Side-chain replacements in a nanobody directed at a bacterial ABM domain

The target was an ABM domain-containing protein from a candidate division KSB1 bacterium, and the sequence used may represent one domain of it. The site was largely helical, combining a loop and helix near the amino terminus with a helical stretch later in the chain.

Target sequence: MTILKLTVFIKPQKRTEFLQAMQSLILAAPPELGCLERAVYQRIDDENAYCCVQIWESQEKMAAHVNTDRFKALLGAIQVLGEKNELSQSVLYPLKAKAEIRP

Starting nanobody sequence: QVQLVESGGGLVQAGGSLRLSCTASGRTSSIEGMAWFRQAPGKEREFLATVFFRSGSTYYMDSVKGRFTISRDKGKNTVYLQMDSLKPEDTAVYYCTAMLEGSYYFDYWGQGTQVTVSS

Computed backbone of the complex, before any changes:
């Protein structure tokens, strides 16, 4: 499994516009084939810090997603909304069987 | 490496229409897509719409969807922004931008063209 992570620190006055971009460009389409999980988190201690997380069944399917026009449009749309952003990937290895992972 | 020149800005009454043009020159074969942004007085820049050259796909922010249309001239490095049903809130400097292959950002920017919508 592969995680795609987008960390964004939004300019305070741009939060509504950021949420609209996420709605328009991510939520407008159903999850792509091979997308196991897709969520957007806000930091409890910083209302302008967001983490967009996607879990993909393979690196190949995640790479295909990152190269889609829709994903690039999202990055373009948020390009002027944030103080900084970071796009990263990691391979996920469960520490234990899923039934043993505590919530 | 890529130069972008906007044109077609001007003064128009509310409810009117304008068509902006942007022509790319230089190393244009690497352009993956082009986009329009705007900056109203005292506000930060705002993404409006993009078109990707390979697929022809277009994407719009909700604020302009249905009123603005981005298009590309086939066989040219020119994109257009057709702006209909203009409102005073659309008054801004409009910027053409380009994304090159292998980039995730619109890194090339024109100097902008002024659009003024009077009530």
């Amino acid at each position: 499994m592969t995680i795609l992570k987008l960390t964004v620190f939004i300019k305070p006055q741009k939060r509504t516009e950021f949420l609209q971009a996420m709605q328009s460009l991510i939520l407008a389409a159903p999850p792509e084939l091979g997308c196991l999980e897709r969520a957007v988190y806000q930091r409890i201690d910083d209302e302008n810090a967001y983490c967009c997380v996607q879990i993909w069944e393979s690196q190949e399917k995640m790479a295909a997603h990152v190269n889609t026009d829709r994903f690039k449009a999202l990055l373009g749309a948020i390009q002027v909304l944030g103080e900084k952003n970071e796009l990263s990937q990691s391979v996920l290895y469960p520490l234990k069987a899923k039934a043993e992972i505590r919530p | 490496q890529v130069q972008l020149v906007e044109s077609g800005g001007g003064l128009v009454q509310a409810g009117g229409s304008l068509r902006l043009s942007c022509t790319a020159s230089g190393r244009t074969s690497s352009i993956e897509g082009m986009a329009w942004f705007r900056q109203a007085p005292g506000k930060e820049r705002e993404f409006l719409a993009t078109v990707f050259f390979r697929s022809g796909s277009t994407y719009y922010m909700d604020s302009v969807k249905g009123r603005f249309t981005i298009s590309r001239d086939k066989g040219k490095n020119t994109v257009y922004l057709q702006m209909d049903s203009l409102k005073p809130e659309d008054t801004a400097v409009y910027y053409c931008t380009a994304m090159l292959e292998g980039s995730y950002y619109f890194d090339y920017w024109g100097q902008g063209t002024q659009v003024t919508v009077s009530s």

All structures and binding outcomes described here were predicted by computer, and none was measured. Residues were numbered sequentially along each chain, without an antibody numbering scheme. In each round, a script made replacements in the working design, the best-ranked sequence up to that point, and the variant was compared with it.

In the starting model, the nanobody used all three complementarity-determining regions (CDRs). CDR1 reached target Lys72, CDR2 lay around target Asp69 and Ala73, and CDR3 met the target between Val66 and Gln79. The framework also took part, with binder Phe37 and Trp109 against target Val80, binder Phe47 against target Ala77, and binder Glu44 in a salt bridge with target Lys11.

The first round changed binder Phe52 to Leu, Tyr59 to Leu and Phe106 to Met, and the variant ranked far worse. In CDR2, Phe52 had rested against target Asp69, Lys72 and Ala73, and Tyr59 against target Leu25, Asp69, Arg70 and Ala73. Phe106 in CDR3 had covered target Gly76. Small residues such as alanine and glycine leave room on a helix for flat rings, which aliphatic side chains may have replaced poorly. The variant could not be placed reliably on the target, so its own contacts were unknown.

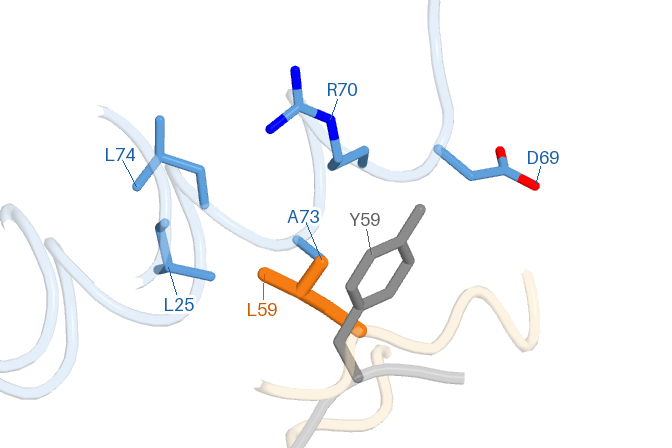
Binder Tyr59 to Leu, with the old side chain in gray, the new one in orange and target Leu25, Asp69, Arg70 and Ala73 in blue. In every panel, a dashed line is a polar contact in that particular model; the description keeps to bonds found in a majority of the models.

In the second round, binder Glu32 to Asp, Thr50 to Trp and Tyr105 to Leu made predicted affinity fall steeply. Glu32 in CDR1 had formed a salt bridge with target Lys72, Thr50 in CDR2 had touched target Ala73, and Tyr105 in CDR3 had leaned on target Gln79. No dependable complex emerged, but tryptophan may have been too large for the space a threonine had occupied.

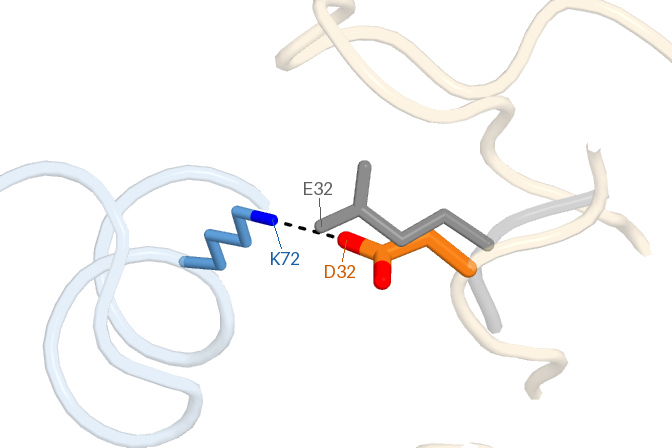
Binder Glu32 to Asp beside target Lys72.

The third round paired binder Tyr105 to Leu with Phe106 to Leu and was predicted to diminish binding greatly. These adjacent CDR3 rings had covered target Gln79 and Gly76, respectively, and Phe106 had shared a backbone hydrogen bond with Gln79. Leucine kept the hydrophobic character but perhaps not the fit, although the model was too uncertain to show which position mattered.

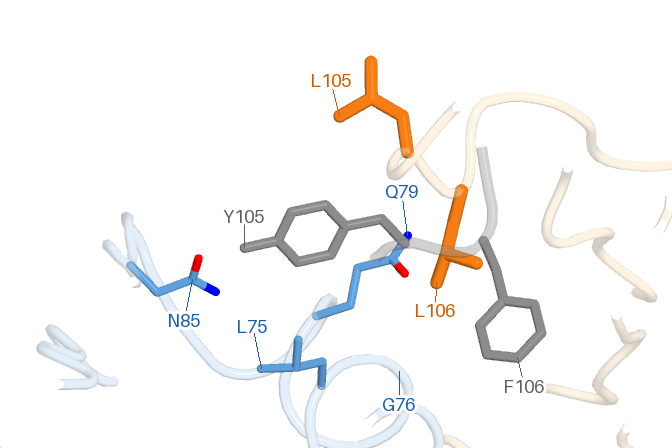
Binder Phe106 to Leu and Tyr105 to Leu, laid onto the earlier design's pose near target Gly76 and Gln79.

Binder Tyr104 to Asn and Tyr105 to Phe, tried in the fourth round, ranked far worse. Tyr104 in CDR3 had lain against target Val66 and Leu75, a hydrophobic pair that a short, polar asparagine would cover poorly. This seemed a likelier cause than the hydroxyl removed at binder position 105, but there was no trustworthy structure to check it against.

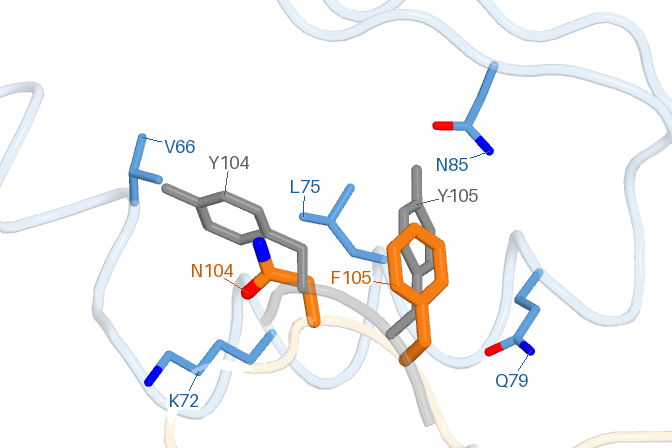
Binder Tyr104 to Asn and Tyr105 to Phe, with target Val66, Leu75 and Gln79.

With binder Tyr59 to His and Phe106 to Tyr in the fifth round, predicted affinity again fell sharply, and the binding mode was unresolved. Both replacements kept a ring while adding polarity, one near target Leu25 and Ala73 and the other over target Gly76. Burying a polar group without a partner is costly, so aromatic shape alone may have been insufficient.

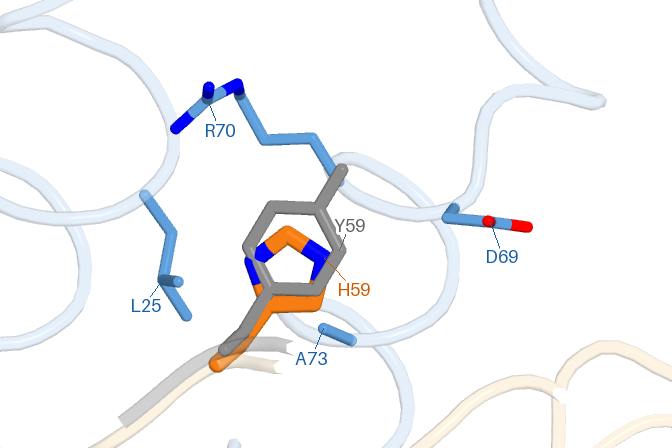
Binder Tyr59 to His among target Leu25, Asp69, Arg70 and Ala73.

The sixth round combined binder Glu32 to Asp with Phe52 to Leu, and it too ranked far worse. Both original residues had met target Lys72, one through its charge and the other through its ring. The new contacts could not be established, but the smaller leucine plausibly left part of the target surface from Asp69 to Ala73 uncovered.

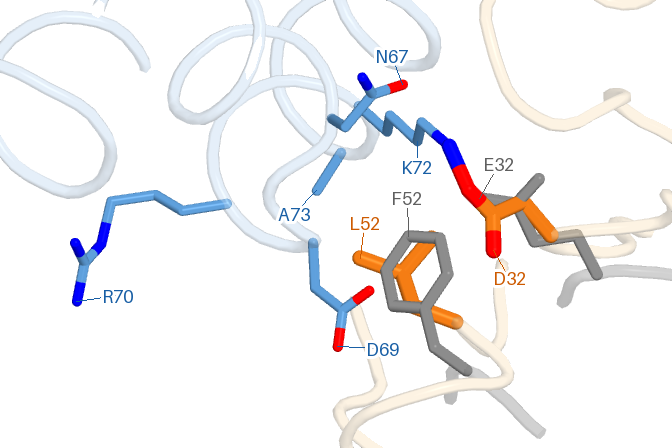
Binder Phe52 to Leu and Glu32 to Asp near target Asp69, Lys72 and Ala73.

In the seventh round, binder Tyr104 to Phe and Tyr105 to Gln ranked worse, though by less than the earlier variants. Phenylalanine preserved a ring that could still meet target Val66 and Leu75, which may have limited the loss. The variant's placement was uncertain, however, and the missing hydroxyl could not be separated from the change beside target Gln79.

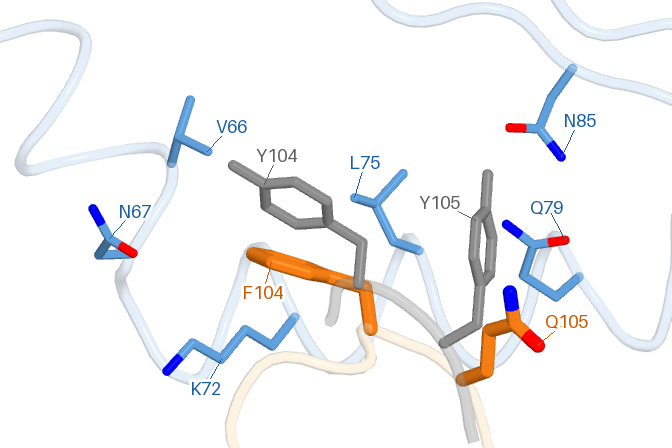
Binder Tyr104 to Phe and Tyr105 to Gln, with target Val66, Asn67, Leu75 and Gln79.

The eighth round introduced binder Glu32 to Asp, Thr50 to Arg and Phe106 to Tyr, which together were predicted to diminish binding severely. No credible arrangement was found. A long, charged arginine next to target Ala73 and a hydroxyl near target Gly76 were both possible liabilities. The starting sequence remained the working design.

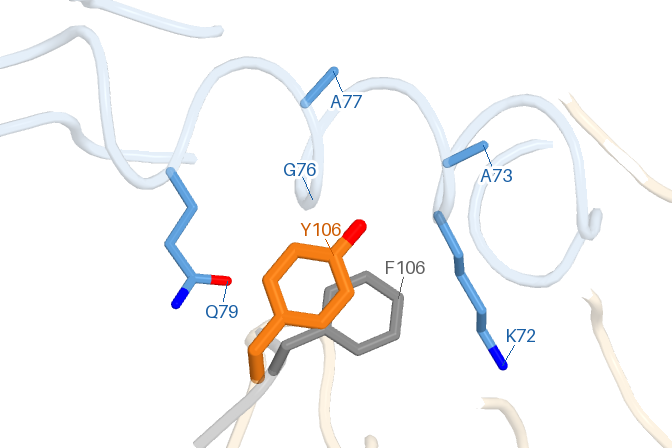
Binder Phe106 to Tyr, laid onto the earlier design's pose near target Ala73, Gly76 and Gln79.

The ninth round changed binder Tyr59 to Phe and Tyr105 to Leu, and predicted affinity rose. Phe59 gave up the tyrosine's hydrogen bond to the backbone of target Arg70 but kept the same packing partners, suggesting that the ring mattered more than its hydroxyl. Leu105 still met target Gln79, and neighbouring binder Tyr104 gained a hydrogen bond to the backbone of target Val66. Neither replacement could be credited alone, although the result implied that Leu105 had not by itself caused the losses in the second and third rounds. Both entered the working design.

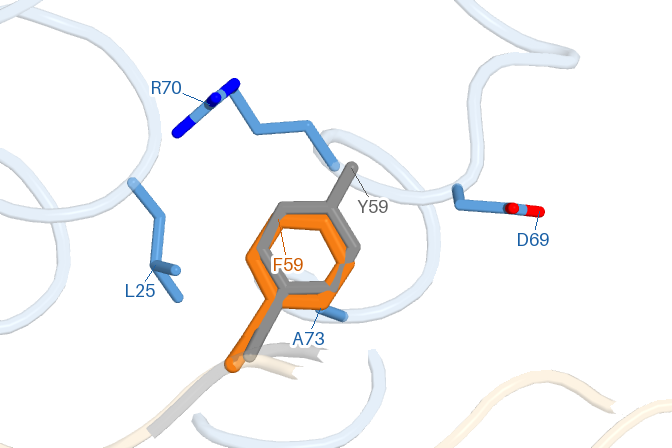
Binder Tyr59 to Phe among target Leu25, Asp69, Arg70 and Ala73.

Binder Phe52 to Trp, Ser55 to His and Ser57 to Arg followed in the tenth round and ranked far worse. All three CDR2 positions had bordered target Asp69, with Phe52 lying against it, Ser55 hydrogen bonding to it and Ser57 only grazing it. Although arginine might have complemented the acid, three enlargements at once may have crowded the loop, and the prediction gave no reliable complex.

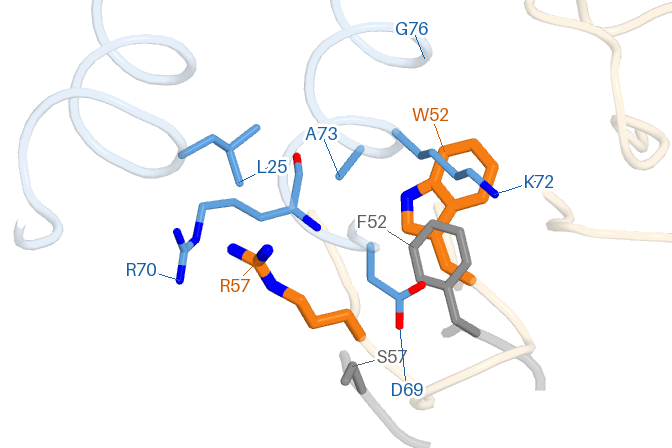
Binder Phe52 to Trp and Ser57 to Arg near target Asp69, Arg70, Lys72 and Ala73.

In the eleventh round, binder Phe52 to Tyr and Phe59 to Gln brought a large fall in predicted affinity. The two phenylalanines had both covered target Asp69 and Ala73, with Phe59 also reaching target Leu25. Added polarity probably suited this patch poorly, though the variant's own contacts remained undetermined.

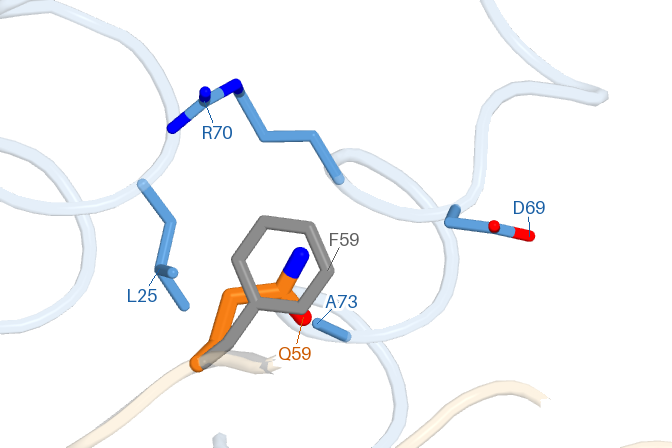
Binder Phe59 to Gln, laid onto the earlier design's pose beside target Leu25, Asp69, Arg70 and Ala73.

The twelfth round changed binder Glu32 to Thr and Ser57 to Phe, and the variant ranked far better. Where serine had hardly reached target Asp69, Phe57 lay against target Leu25, Asp69, Arg70 and Ala73. Binder Phe59 gave up target Asp69 and Arg70 and gained Ser24, so the two rings together spanned both helical segments. Binder Asp62 also gained hydrogen bonding to target Gln20, while binder Thr50 largely lost contact with target Ala73.

Thr32 made no lasting contact, which removed the salt bridge to target Lys72 but also a negative charge close to target Asp69. The added ring and the relief of repulsion could both have contributed, and both replacements were carried forward.

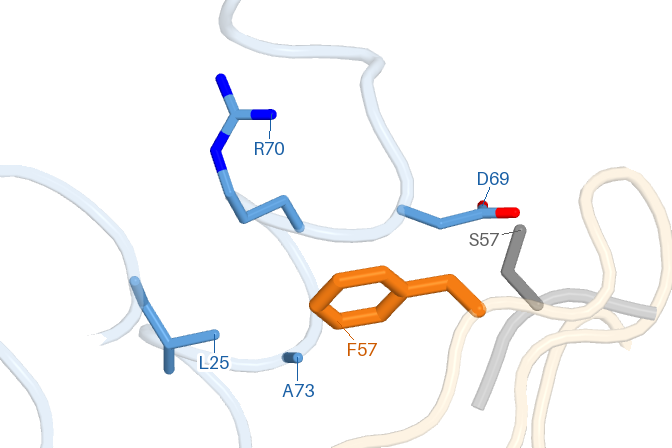
Binder Ser57 to Phe with target Leu25, Asp69, Arg70 and Ala73.

Binder Thr50 to Trp, Arg54 to Asn and Phe59 to Ser, in the thirteenth round, were predicted to diminish binding greatly. Thr50 and Arg54 in CDR2 had only brushed target Ala73 and Asp69, respectively, whereas Phe59 had covered target Ala21, Ser24 and Leu25. Loss of that ring or crowding by tryptophan could explain the result, but the modelled complex was too doubtful to distinguish them.

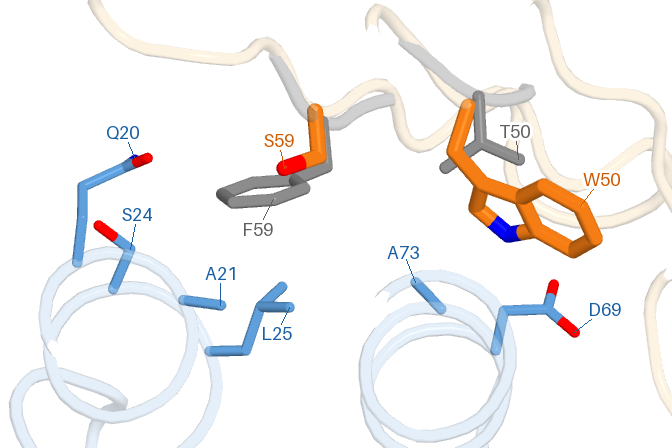
Binder Phe59 to Ser and Thr50 to Trp, laid onto the earlier design's pose near target Ala21, Ser24, Leu25 and Ala73.

The fourteenth round changed binder Met34 to Thr, Thr50 to Ser and Ser55 to Asp, a combination predicted to boost binding. Position 34 in CDR1 had no persistent target contact before or after, and position 50 stayed at the fringe of target Ala73. Asp55 kept a backbone hydrogen bond with target Asp69, but lost the serine's other hydrogen bond and brought two acids together. These local contacts did not explain the gain. Elsewhere, binder Arg54 acquired hydrogen bonds involving backbone atoms with target Asn67 and Asp69, and binder Phe59 reached target Ala77, so CDR2 may have settled more favorably. All three replacements joined the working design.

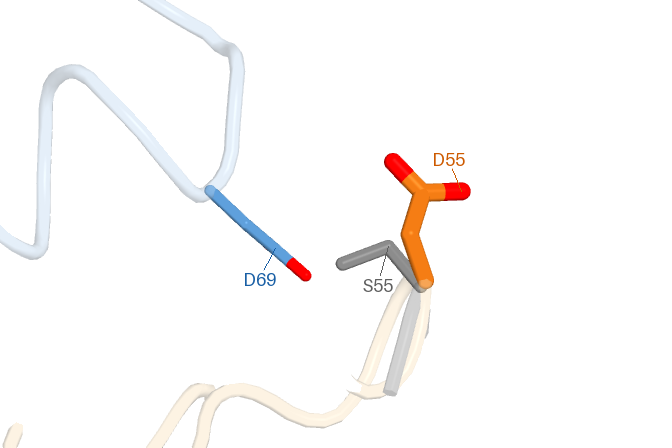
Binder Ser55 to Asp beside target Asp69.

In the fifteenth round, binder Phe53 to Leu, Arg54 to Gly and Tyr104 to Arg ranked far worse. Tyr104 had nestled among target Val66, Phe71, Lys72 and Leu75 while hydrogen bonding to the Val66 backbone, and arginine retained only the contact with Leu75. In CDR2, Gly54 kept the backbone bond with target Asp69 but lost that to Asn67, and position 53 remained marginal. Smaller shifts included binder Phe47 gaining target Val80 and binder Phe59 losing target Ala77. A charged side chain in a largely hydrophobic pocket was a likely cause, possibly compounded by the flexibility of glycine.

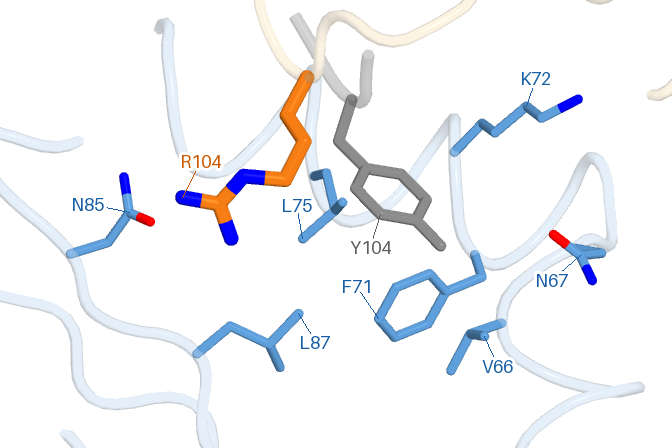
Binder Tyr104 to Arg among target Val66, Phe71, Lys72 and Leu75.

After binder Phe52 to Ser, Phe57 to Tyr and Phe59 to Tyr in the sixteenth round, predicted affinity fell steeply. Serine removed the ring that had covered target Asp69, Lys72 and Ala73, while the tyrosines added hydroxyls to both rings adjoining target Leu25. The nanobody could no longer be positioned with confidence, perhaps because its CDR2 face had become too polar.

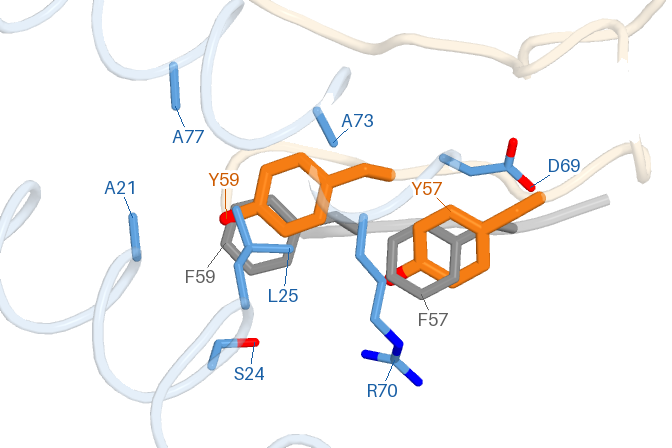
Binder Phe59 to Tyr and Phe57 to Tyr near target Ala21, Ser24, Leu25, Arg70 and Ala73.

The seventeenth round, binder Phe52 to Ile with Phe57 to Ser, ranked far worse. It removed both rings over target Asp69 and Ala73 and restored the starting serine at position 57. No firm contacts could be assigned, but the result was consistent with a need for broad, nonpolar cover on this part of the helix.

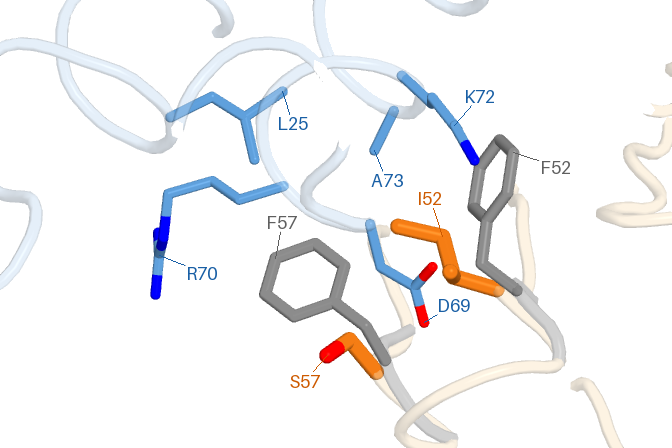
Binder Phe52 to Ile and Phe57 to Ser, laid onto the earlier design's pose near target Leu25, Asp69, Lys72 and Ala73.

In the eighteenth round, binder Phe57 to Tyr and Phe106 to Asn were predicted to diminish binding markedly. The first added a hydroxyl to the ring between target Leu25 and Arg70, and the second exchanged the ring over target Gly76 for a small amide. Either could have disturbed nonpolar packing, and the uncertain structure left their shares unresolved.

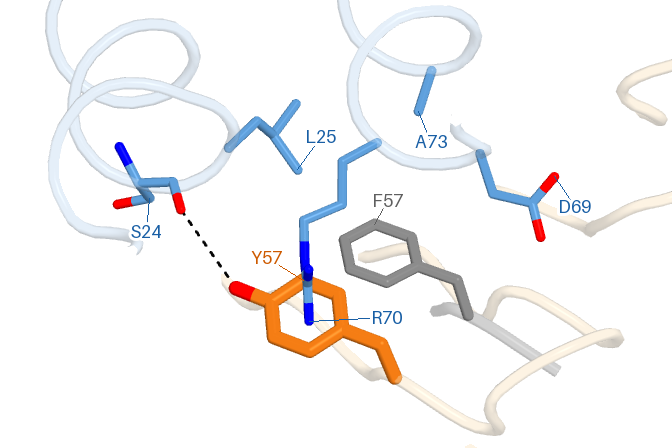
Binder Phe57 to Tyr with target Leu25, Asp69, Arg70 and Ala73.

The best design overall was that of the fourteenth round, which ranked far better than the start and had a confidently predicted interface. It carried binder Glu32 to Thr, Met34 to Thr, Thr50 to Ser, Ser55 to Asp, Ser57 to Phe, Tyr59 to Phe and Tyr105 to Leu.

Final nanobody sequence: QVQLVESGGGLVQAGGSLRLSCTASGRTSSITGTAWFRQAPGKEREFLASVFFRDGFTFYMDSVKGRFTISRDKGKNTVYLQMDSLKPEDTAVYYCTAMLEGSYLFDYWGQGTQVTVSS

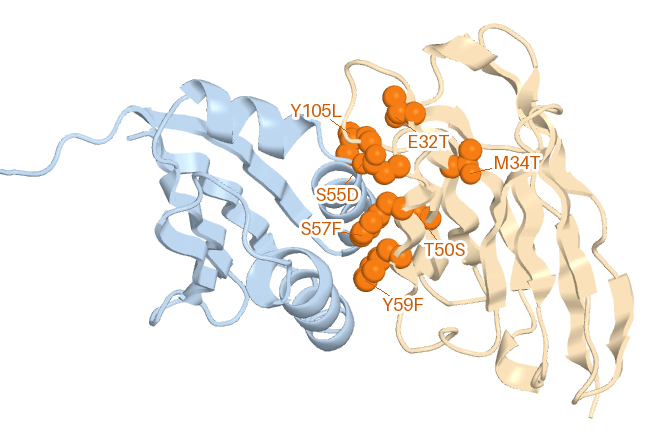
The whole final complex, with the target in pale blue, the binder in pale orange and the side chains that differ from the start as orange spheres.

Taken together, the predictions favored a binder that laid aromatic rings across the target's helices, although no replacement was tested alone. In CDR2 they favored phenylalanine at position 52 over target Asp69, Lys72 and Ala73, at 57 between target Leu25 and Arg70, and at 59 against target Ala21, Ser24, Leu25 and Ala77. In CDR3 they favored Phe106 over target Gly76, and Tyr104 among target Val66, Phe71 and Leu75, where it also found a backbone hydrogen bond. Leucine sufficed at binder position 105. The framework contacts, including binder Phe37, Glu44, Phe47 and Asp62, completed the interface but were never varied.

The better-ranked designs also had a small residue at binder position 50 and a neutral threonine at 32, and they tolerated aspartate at 55 despite the nearby target Asp69. The predictions disfavored combinations that put a bulky side chain at position 50, replaced Tyr104, or exchanged the central phenylalanines for aliphatic or more polar residues, even one as similar as tyrosine.